# Shaping an antibody interface against an acyl carrier protein

The starting design was an antibody Fv that sat across helices and loops of an acyl carrier protein from Cyanophyceae. None of the binders described here was made or assayed; all structures and binding effects were computed.

Target: MQSHESQDIERSVCELLKDIVGSQRQLCLRHRLVKDLKIDSDVLSFEFAIPLQEKLKIDVPDDEWLNVYTIEDAINLLKRYQSK

Starting design: VH: EVQLVESGPALVKPTQTLTLTCSFSGFSVSTSDIYISWIRQPPGKALEWLALIDLDEDSNYITYSSSLKTRLTISKDTSKSQVVLTMTNMDPVDTATYYCARLTFLNPNGNTGLDLWGRGTLVTVSS VL: QPVLTQPPSASGTPGQRVTISCSGSSSNIGRVIISWYQQVPGTAPKLLIYGNNERPSGVPDRFSGSKSATSASLAISGLQSEDEADYYCAAKVGIGEPNVVFGGGTKLTVL

Co-folded model of the target and the binder:
Amino acid sequence: MQSHESQDIERSVCELLKDIVGSQRQLCLRHRLVKDLKIDSDVLSFEFAIPLQEKLKIDVPDDEWLNVYTIEDAINLLKRYQSK
Amino acid sequence: EVQLVESGPALVKPTQTLTLTCSFSGFSVSTSDIYISWIRQPPGKALEWLALIDLDEDSNYITYSSSLKTRLTISKDTSKSQVVLTMTNMDPVDTATYYCARLTFLNPNGNTGLDLWGRGTLVTVSS
Amino acid sequence: QPVLTQPPSASGTPGQRVTISCSGSSSNIGRVIISWYQQVPGTAPKLLIYGNNERPSGVPDRFSGSKSATSASLAISGLQSEDEADYYCAAKVGIGEPNVVFGGGTKLTVL
């Protein structure tokens, strides 16, 4: 079973993505943010990466985000930098 | 043998449309995360990235250089193992060697690189 | 607009160590991922370094990359005459976008 903090990350990622792409959209961990969900890279920076870090109070180095391609990549990145 | 080969005209007149073909062989395109990129280099000058297309048959992902976006069209025909670049309204400043190159994911961390290049084809734009 | 600035030239003698720098227009190179390409005159470019500091198979370990918040560097130790070439840094700048943009290039002369 996942921890409460892990479920908070997954929930926050999914909620924010539904705000960007529409609440009716089915999301899968393997969905690629740019290629499958058709989200512009600038939108990912401004409306996804920055707000997620602020909401979750997780500080991720900027160049780590550049290798985020899937929903799962984003979740795993945030889990990796979560404070103790 | 794994290779990329550029083909197209050596000479183009100003205002004409350039069509270049990149023929690839020796690697599978059935897996995701393989892209073809076009890069040009005017004689004695720097490399300039032009466009990129995903070879995944289920993907329509394409991106262009912002400064040249209105002049460029990239397409693929995976059944022929080809990628095609068109560039409209050619001008003498577009004289360059044009390369196609393969971009792949080189490690599990998602780092990419142009790991295979064609030999390039010189296109001269002259009246 | 080019984001990456390289010195137009560099030089060294055989056996020495040479570094080639790559800096961003906003001095925040820490926001991008850097790769390096070698182009011997008359040939196509070849990938030397990816992911800031990783070498592909077949590239000698005398080539190394590093990156700080303000600049990236390619280092060539044990310089050889065959290292005379143009060297380009390239940057990956967009989330979820695999493409790169190139720096202006550095011509390395081996004296």

Binder residues are marked HC (heavy chain) or LC (light chain), and unmarked residues belong to the target. Numbering runs sequentially along each chain, without an antibody numbering scheme.

On one side, HC Asp56 and HC Asp54 formed salt bridges with Arg32 and Lys35, respectively. HC Tyr35 hydrogen-bonded to Lys35, and HC Tyr61 lay against Val34 and Lys35. On the other, LC Arg31 and framework residue LC Lys67 paired with Asp62 and Asp63. CDR-H3 engaged Asn67 and Tyr69, while in CDR-L3, LC Lys92 bonded to Tyr69 and the Leu66 backbone, and LC Ile95 rested on Leu44, Ser45 and Trp65.

Each mutant was built from and compared with the reference, meaning the best design up to that point.

## The charged flanks and neighbouring loops

Swapping in HC G110S, LC R31E and LC V32N left a far weaker predicted binder. In the reference, the HC Gly110 backbone bonded to Tyr69, LC Arg31 paired with Asp62, and LC Val32 grazed Asp63 and Leu66. The mutant could not be placed reliably on the target. Repulsion between the new glutamate and Asp62 was a plausible cause, although the other changes may have contributed.

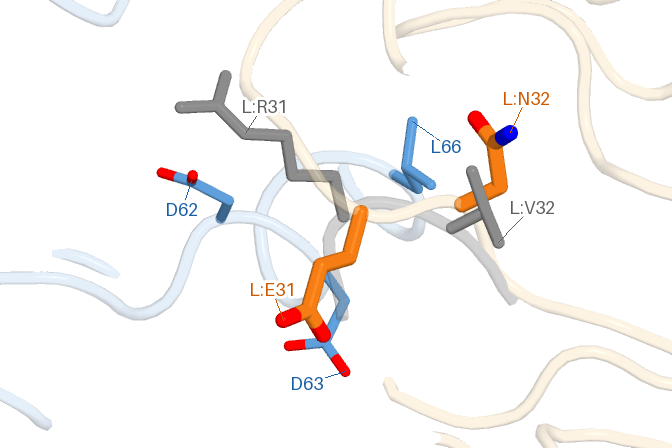
LC R31E and LC V32N beside Asp62, Asp63 and Leu66, with old side chains in gray, new ones in orange and target residues in blue. The close-ups each come from a single predicted structure, whose polar contacts are dashed; a bond that most other predictions lack is treated as absent in the text.

According to the prediction, the mutant with HC S32E, HC D33Q and LC P98L bound about as well as the reference. The CDR-H1 positions gave up faint contacts with Arg32 and Lys35. LC Leu98 settled against Tyr69, which proline had only brushed, and LC Lys92 gained a hydrogen bond to Asn67. These additions brought no clear net advantage, and the changes were not kept.

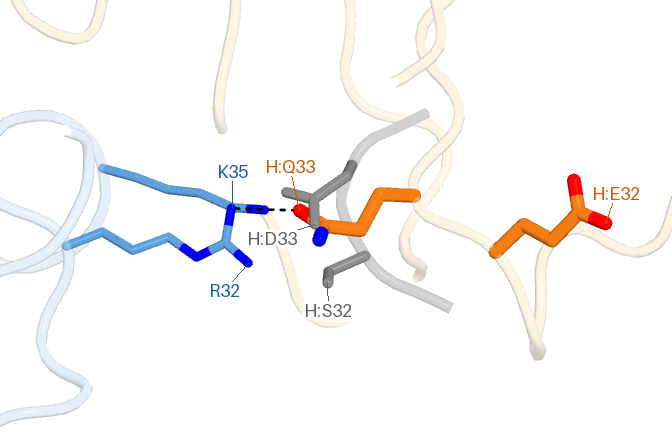
HC D33Q and HC S32E near Arg32 and Lys35.

LC R31K with LC G96L produced far looser predicted binding than the reference. No dependable bound arrangement emerged. Lysine preserved the positive charge that had faced Asp62, whereas leucine added bulk where LC Gly96 had made a backbone-to-backbone hydrogen bond with Val68. Such a close approach may leave little room for a side chain, but neither change was tried alone.

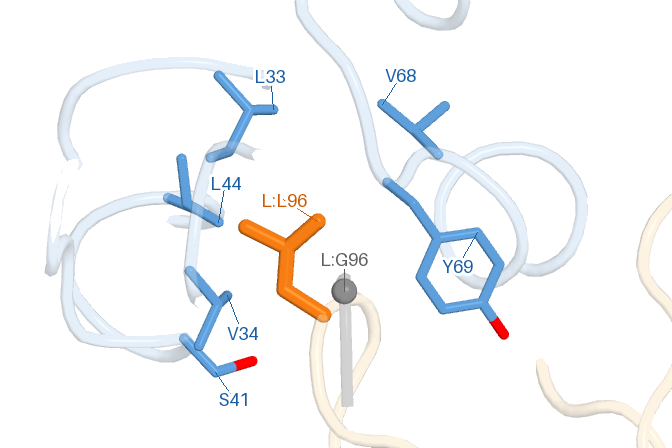
LC G96L, laid onto the earlier design's pose, among Leu33, Val34, Ser41, Leu44, Val68 and Tyr69.

For modelled binding, combining HC D56W, HC F105M and LC I33V was harmful. HC Trp56 lay against Arg32 but could not replace the aspartate's salt bridge, and HC Met105 scarcely reached Tyr69, where phenylalanine had packed. LC Val33 kept the Leu66 contact and added Asp63, while LC Lys92 also leaned on Leu66. The lost charge pair and aromatic packing probably outweighed these gains. The starting design remained the reference.

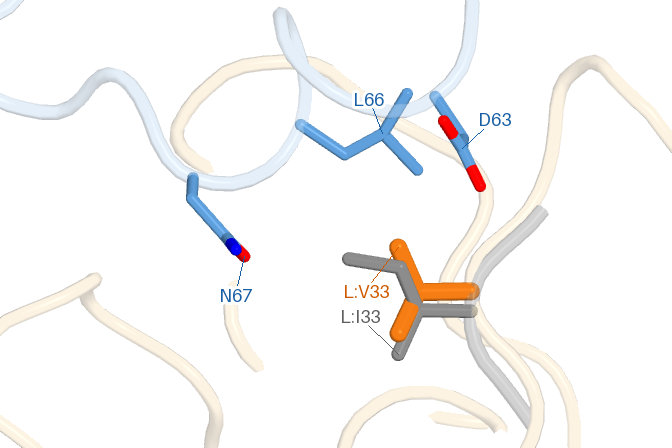
LC I33V beside Asp63, Leu66 and Asn67.

Introducing HC Y61F and HC N107D gave a stronger predicted binder, which became the reference. HC Phe61 covered Val34 and Lys35 as tyrosine had, suggesting that the hydroxyl was dispensable, and HC Asp54 now packed against Lys35. HC position 107, in CDR-H3, had no stable target contact before or after. The contacts did not establish which change mattered.

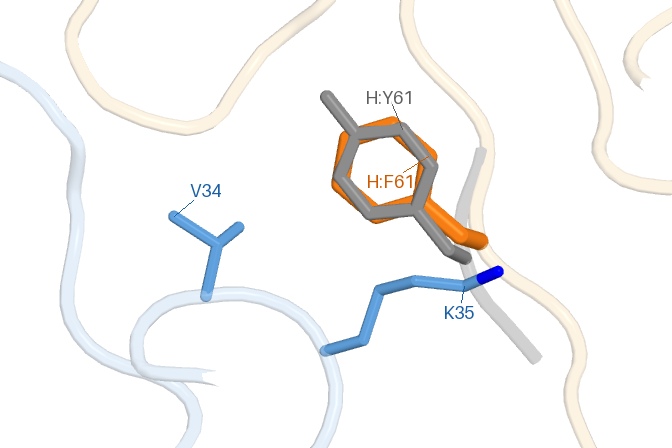
HC Y61F beside Val34 and Lys35.

## CDR-L3 and the hydrophobic patch

In the prediction, the mutant with LC K92R and LC I95F bound worse than the reference and was set aside. LC Arg92 retained lysine's hydrogen bonds, added one to Asn67 and pressed against Leu66. LC Phe95 kept Leu44 and Trp65, exchanging Ser45 for packing with Ser41 and Val68. However, HC Asp56 lost its Arg32 salt bridge, HC Phe61 left Val34, and HC Asp54 no longer packed against Lys35. The larger side chains seemed to fit at the heavy chain's expense.

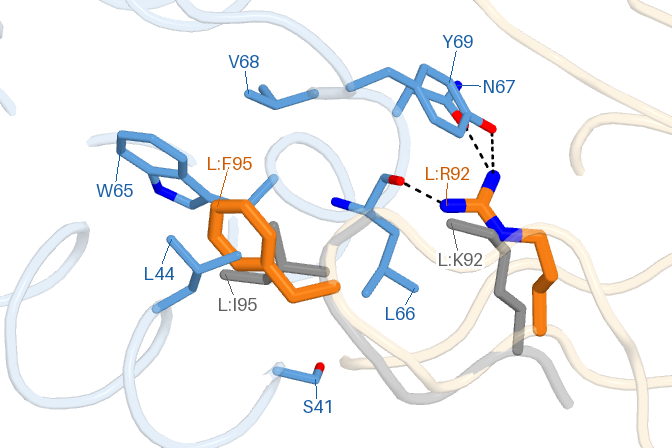
LC I95F and LC K92R with Ser41, Leu44 and the stretch from Trp65 to Tyr69.

LC K92R, LC I95F and LC P98M together produced tighter predicted binding than the reference, and all were carried forward. LC Met98 reached Tyr69, which proline had not steadily touched. LC Arg92 also packed there and again bonded to Asn67, while LC Phe95 nestled among Leu33, Leu44, Phe48, Ala49, Trp65 and Val68. LC Glu97 gained a hydrogen bond to Ser41, although LC Gly96 lost its bond to Val68.

Only LC P98M distinguished this mutant from the preceding one, so methionine made the difference in this setting. Its flexible side chain may have helped the aromatic ring settle without disturbing the heavy chain. Touching Tyr69 was probably not the whole explanation, since leucine had done so in a mutant with no clear gain.

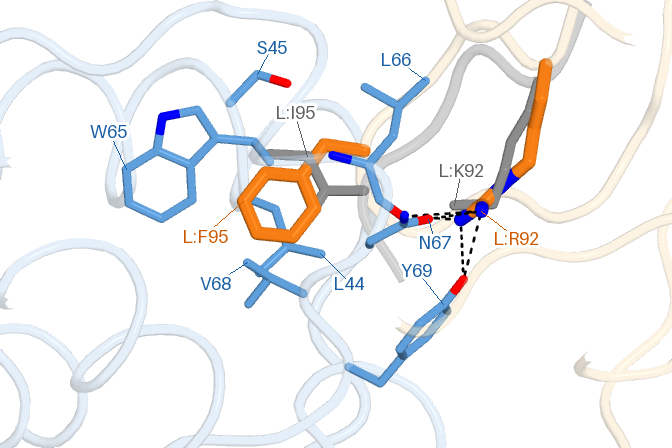
LC I95F and LC K92R with Leu44, Ser45 and the stretch from Trp65 to Tyr69.

For computed binding, LC I33L, LC R92Y and LC V93E were very harmful as a set. The reference residues had all touched Leu66, LC Val93 only lightly, and the mutant had no trustworthy placement. Tyrosine probably could not reproduce arginine's bonds to Leu66, Asn67 and Tyr69, though a reshaped side chain or new charge near Leu66 could also have interfered.

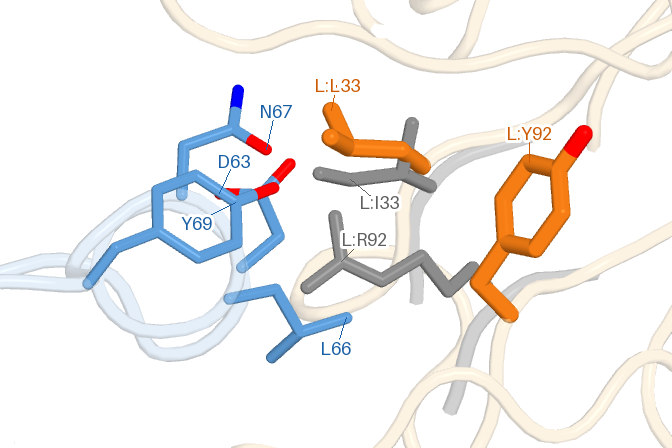
LC R92Y and LC I33L, laid onto the earlier design's pose, near Asp63, Leu66, Asn67 and Tyr69.

Swapping in HC N109S, LC R92K and LC F95P left a much weaker predicted binder. HC Ser109 preserved the backbone bond to Asn67, and LC Lys92 kept arginine's hydrogen-bond partners. LC Pro95 still bonded to Ser41, but retained only Leu44 from the hydrophobic patch, making lost packing the likeliest cause. Some CDR-H1 contacts with Lys35 and the LC Glu97 bond to Ser41 also disappeared.

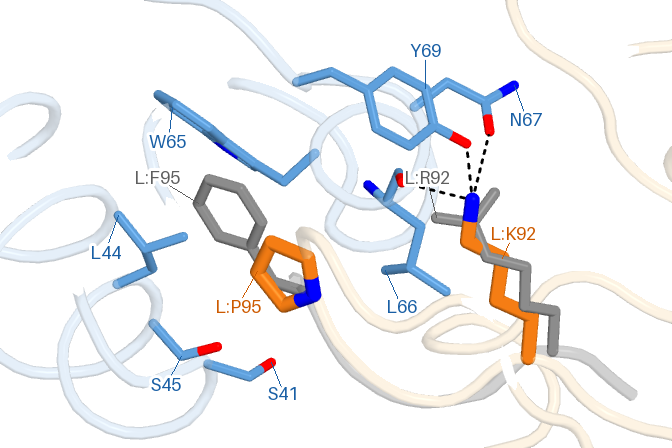
LC F95P and LC R92K with Ser41, Leu44, Ser45, Trp65, Leu66, Asn67 and Tyr69.

## Around Ser41 and the acidic edge

According to the prediction, the mutant with HC T31D, LC E54Q and LC G94S bound better than the reference, which it replaced. Neither HC position 31 nor LC position 54 held a steady target contact, and LC Ser94 skimmed Ser41 and Leu66 as glycine had. HC Ser32 gained a backbone hydrogen bond to Lys35, while HC Asp33 lost a salt bridge there. LC Arg92 lost its Tyr69 packing, and LC Glu97 its Ser41 bond. These exchanges did not readily explain the improvement.

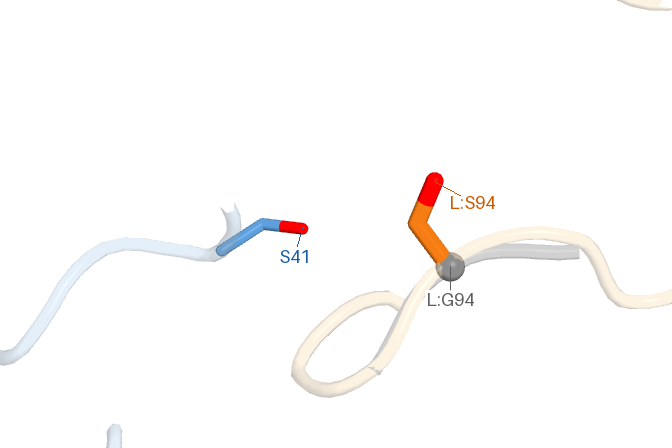
LC G94S beside Ser41.

Compared with that reference, HC D56H, LC R92F and LC S94W produced far looser modelled binding. The mutant's position was too uncertain to assign contacts. Histidine removed the negative charge facing Arg32, phenylalanine lacked arginine's hydrogen-bond donors, and tryptophan added considerable bulk near Ser41 and Leu66. Any of these could have been responsible.

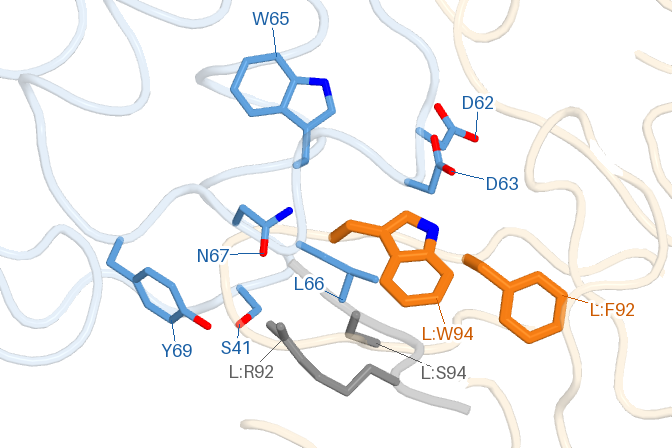
LC S94W and LC R92F among Ser41, Asp62, Asp63, Trp65, Leu66, Asn67 and Tyr69.

For predicted binding, the combination of HC F105L, LC R31E and LC E97L was severely harmful. The leucines maintained packing with Tyr69 and Ser41, respectively. LC Glu31, however, put a negative charge close to Asp62, where arginine had rested, and LC Phe95 withdrew from Phe48 and Ala49. Repulsion would fit both mutants containing LC R31E, though neither isolated it.

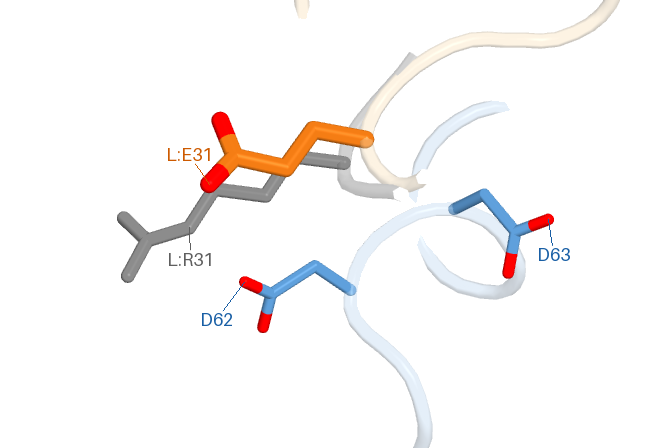
LC R31E facing Asp62 and Asp63.

Introducing HC N111A, LC G30D and LC S94G gave a far weaker computed binder, with no reliable model of the complex. Alanine removed the amide that had bonded to Asn67, and aspartate brought a like charge to a position bordering Asp63. These seemed likelier causes than the glycine restored near Ser41, which earlier references had accommodated.

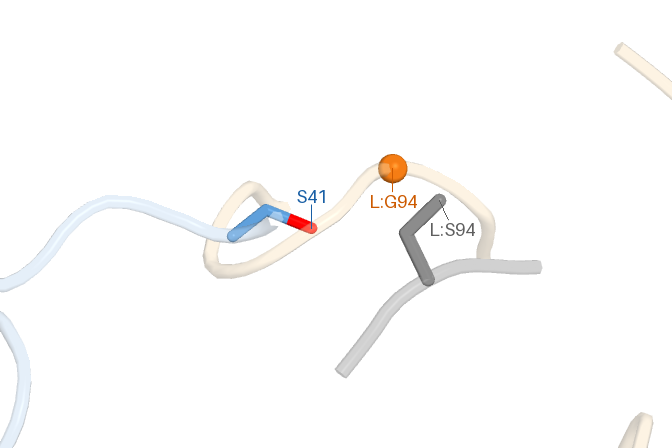
LC S94G, laid onto the earlier design's pose, beside Ser41.

## The heavy chain at Lys35

In the model, the mutant with HC F61D, HC F105M and HC T112M bound far worse than the reference. HC Asp61 traded Val34 packing for salt bridges with Arg32 and Lys35 and a hydrogen bond to Tyr69. Neither methionine held its predecessor's Tyr69 contact. Lys35 left HC Ser32 and HC Tyr35 for HC Ile62 and HC Thr63, suggesting a shifted interface in which the new charge pairs could not repay the lost aromatic contacts.

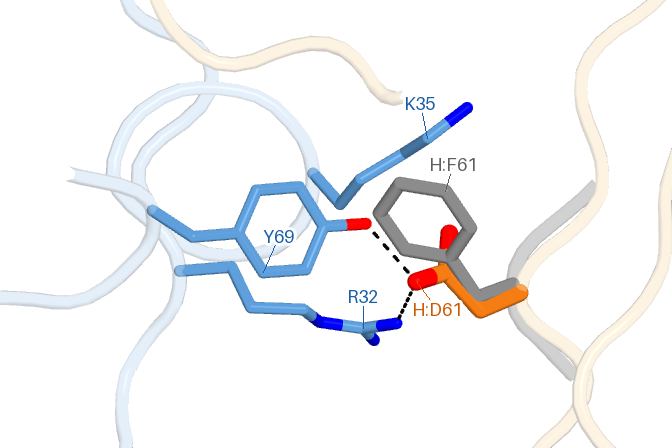
HC F61D near Arg32, Lys35 and Tyr69, with the old binder laid onto the new pose.

HC S32Q, HC Y35V and LC E97R produced much looser predicted binding than the reference. Both CDR-H1 positions lost their hydrogen bonds to Lys35, and packing around that lysine diminished. LC Arg97 only grazed Ser41, where glutamate had packed, and LC Phe95 lost Leu33 and Phe48. The damage thus appeared to involve both chains.

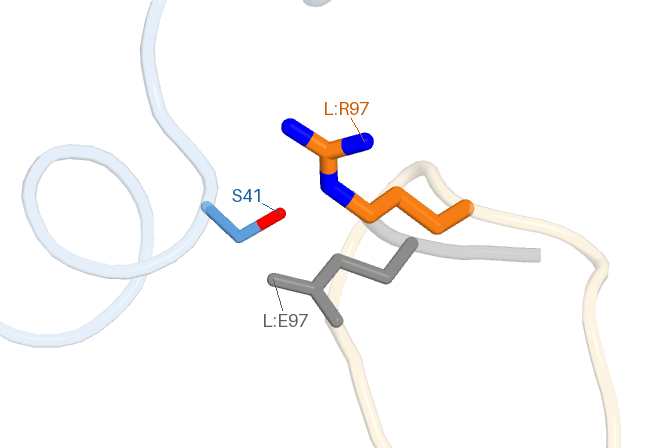
LC E97R beside Ser41.

## The interface as a whole

The best design carried HC T31D, Y61F and N107D with LC E54Q, K92R, G94S, I95F and P98M. It was predicted to bind far better than the start, and its interface was modelled with confidence.

Final design: VH: EVQLVESGPALVKPTQTLTLTCSFSGFSVSDSDIYISWIRQPPGKALEWLALIDLDEDSNFITYSSSLKTRLTISKDTSKSQVVLTMTNMDPVDTATYYCARLTFLDPNGNTGLDLWGRGTLVTVSS VL: QPVLTQPPSASGTPGQRVTISCSGSSSNIGRVIISWYQQVPGTAPKLLIYGNNQRPSGVPDRFSGSKSATSASLAISGLQSEDEADYYCAARVSFGEMNVVFGGGTKLTVL

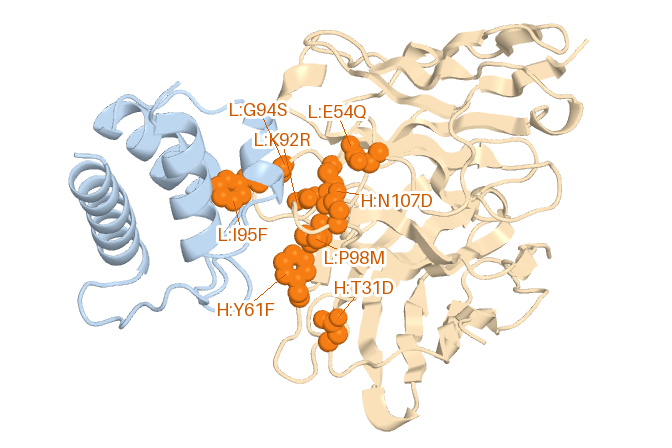
The final complex, with the target in pale blue, the binder in pale orange and side chains that differ from the start as orange spheres.

At the centre, the predictions favored a cooperating set of LC residues: an aromatic Phe95 in the hydrophobic patch, a flexible Met98 against Tyr69, and a hydrogen-bonding Arg92 reaching the target's Leu66, Asn67 and Tyr69. They favored aromatics at HC positions 35, 61 and 105, and the amide of HC Asn111. At the flanks they preferred complementary charges, with HC Asp54 and HC Asp56 facing Lys35 and Arg32, and LC Arg31 and LC Lys67 facing Asp62 and Asp63.

Because changes came in groups, the cautions remained inferences. The predictions argued against acids near Asp62 and Asp63, aromatics at LC position 92, bulk at LC positions 94 and 96, proline at LC position 95, and giving up the aromatic packing around Lys35, even in exchange for new salt bridges.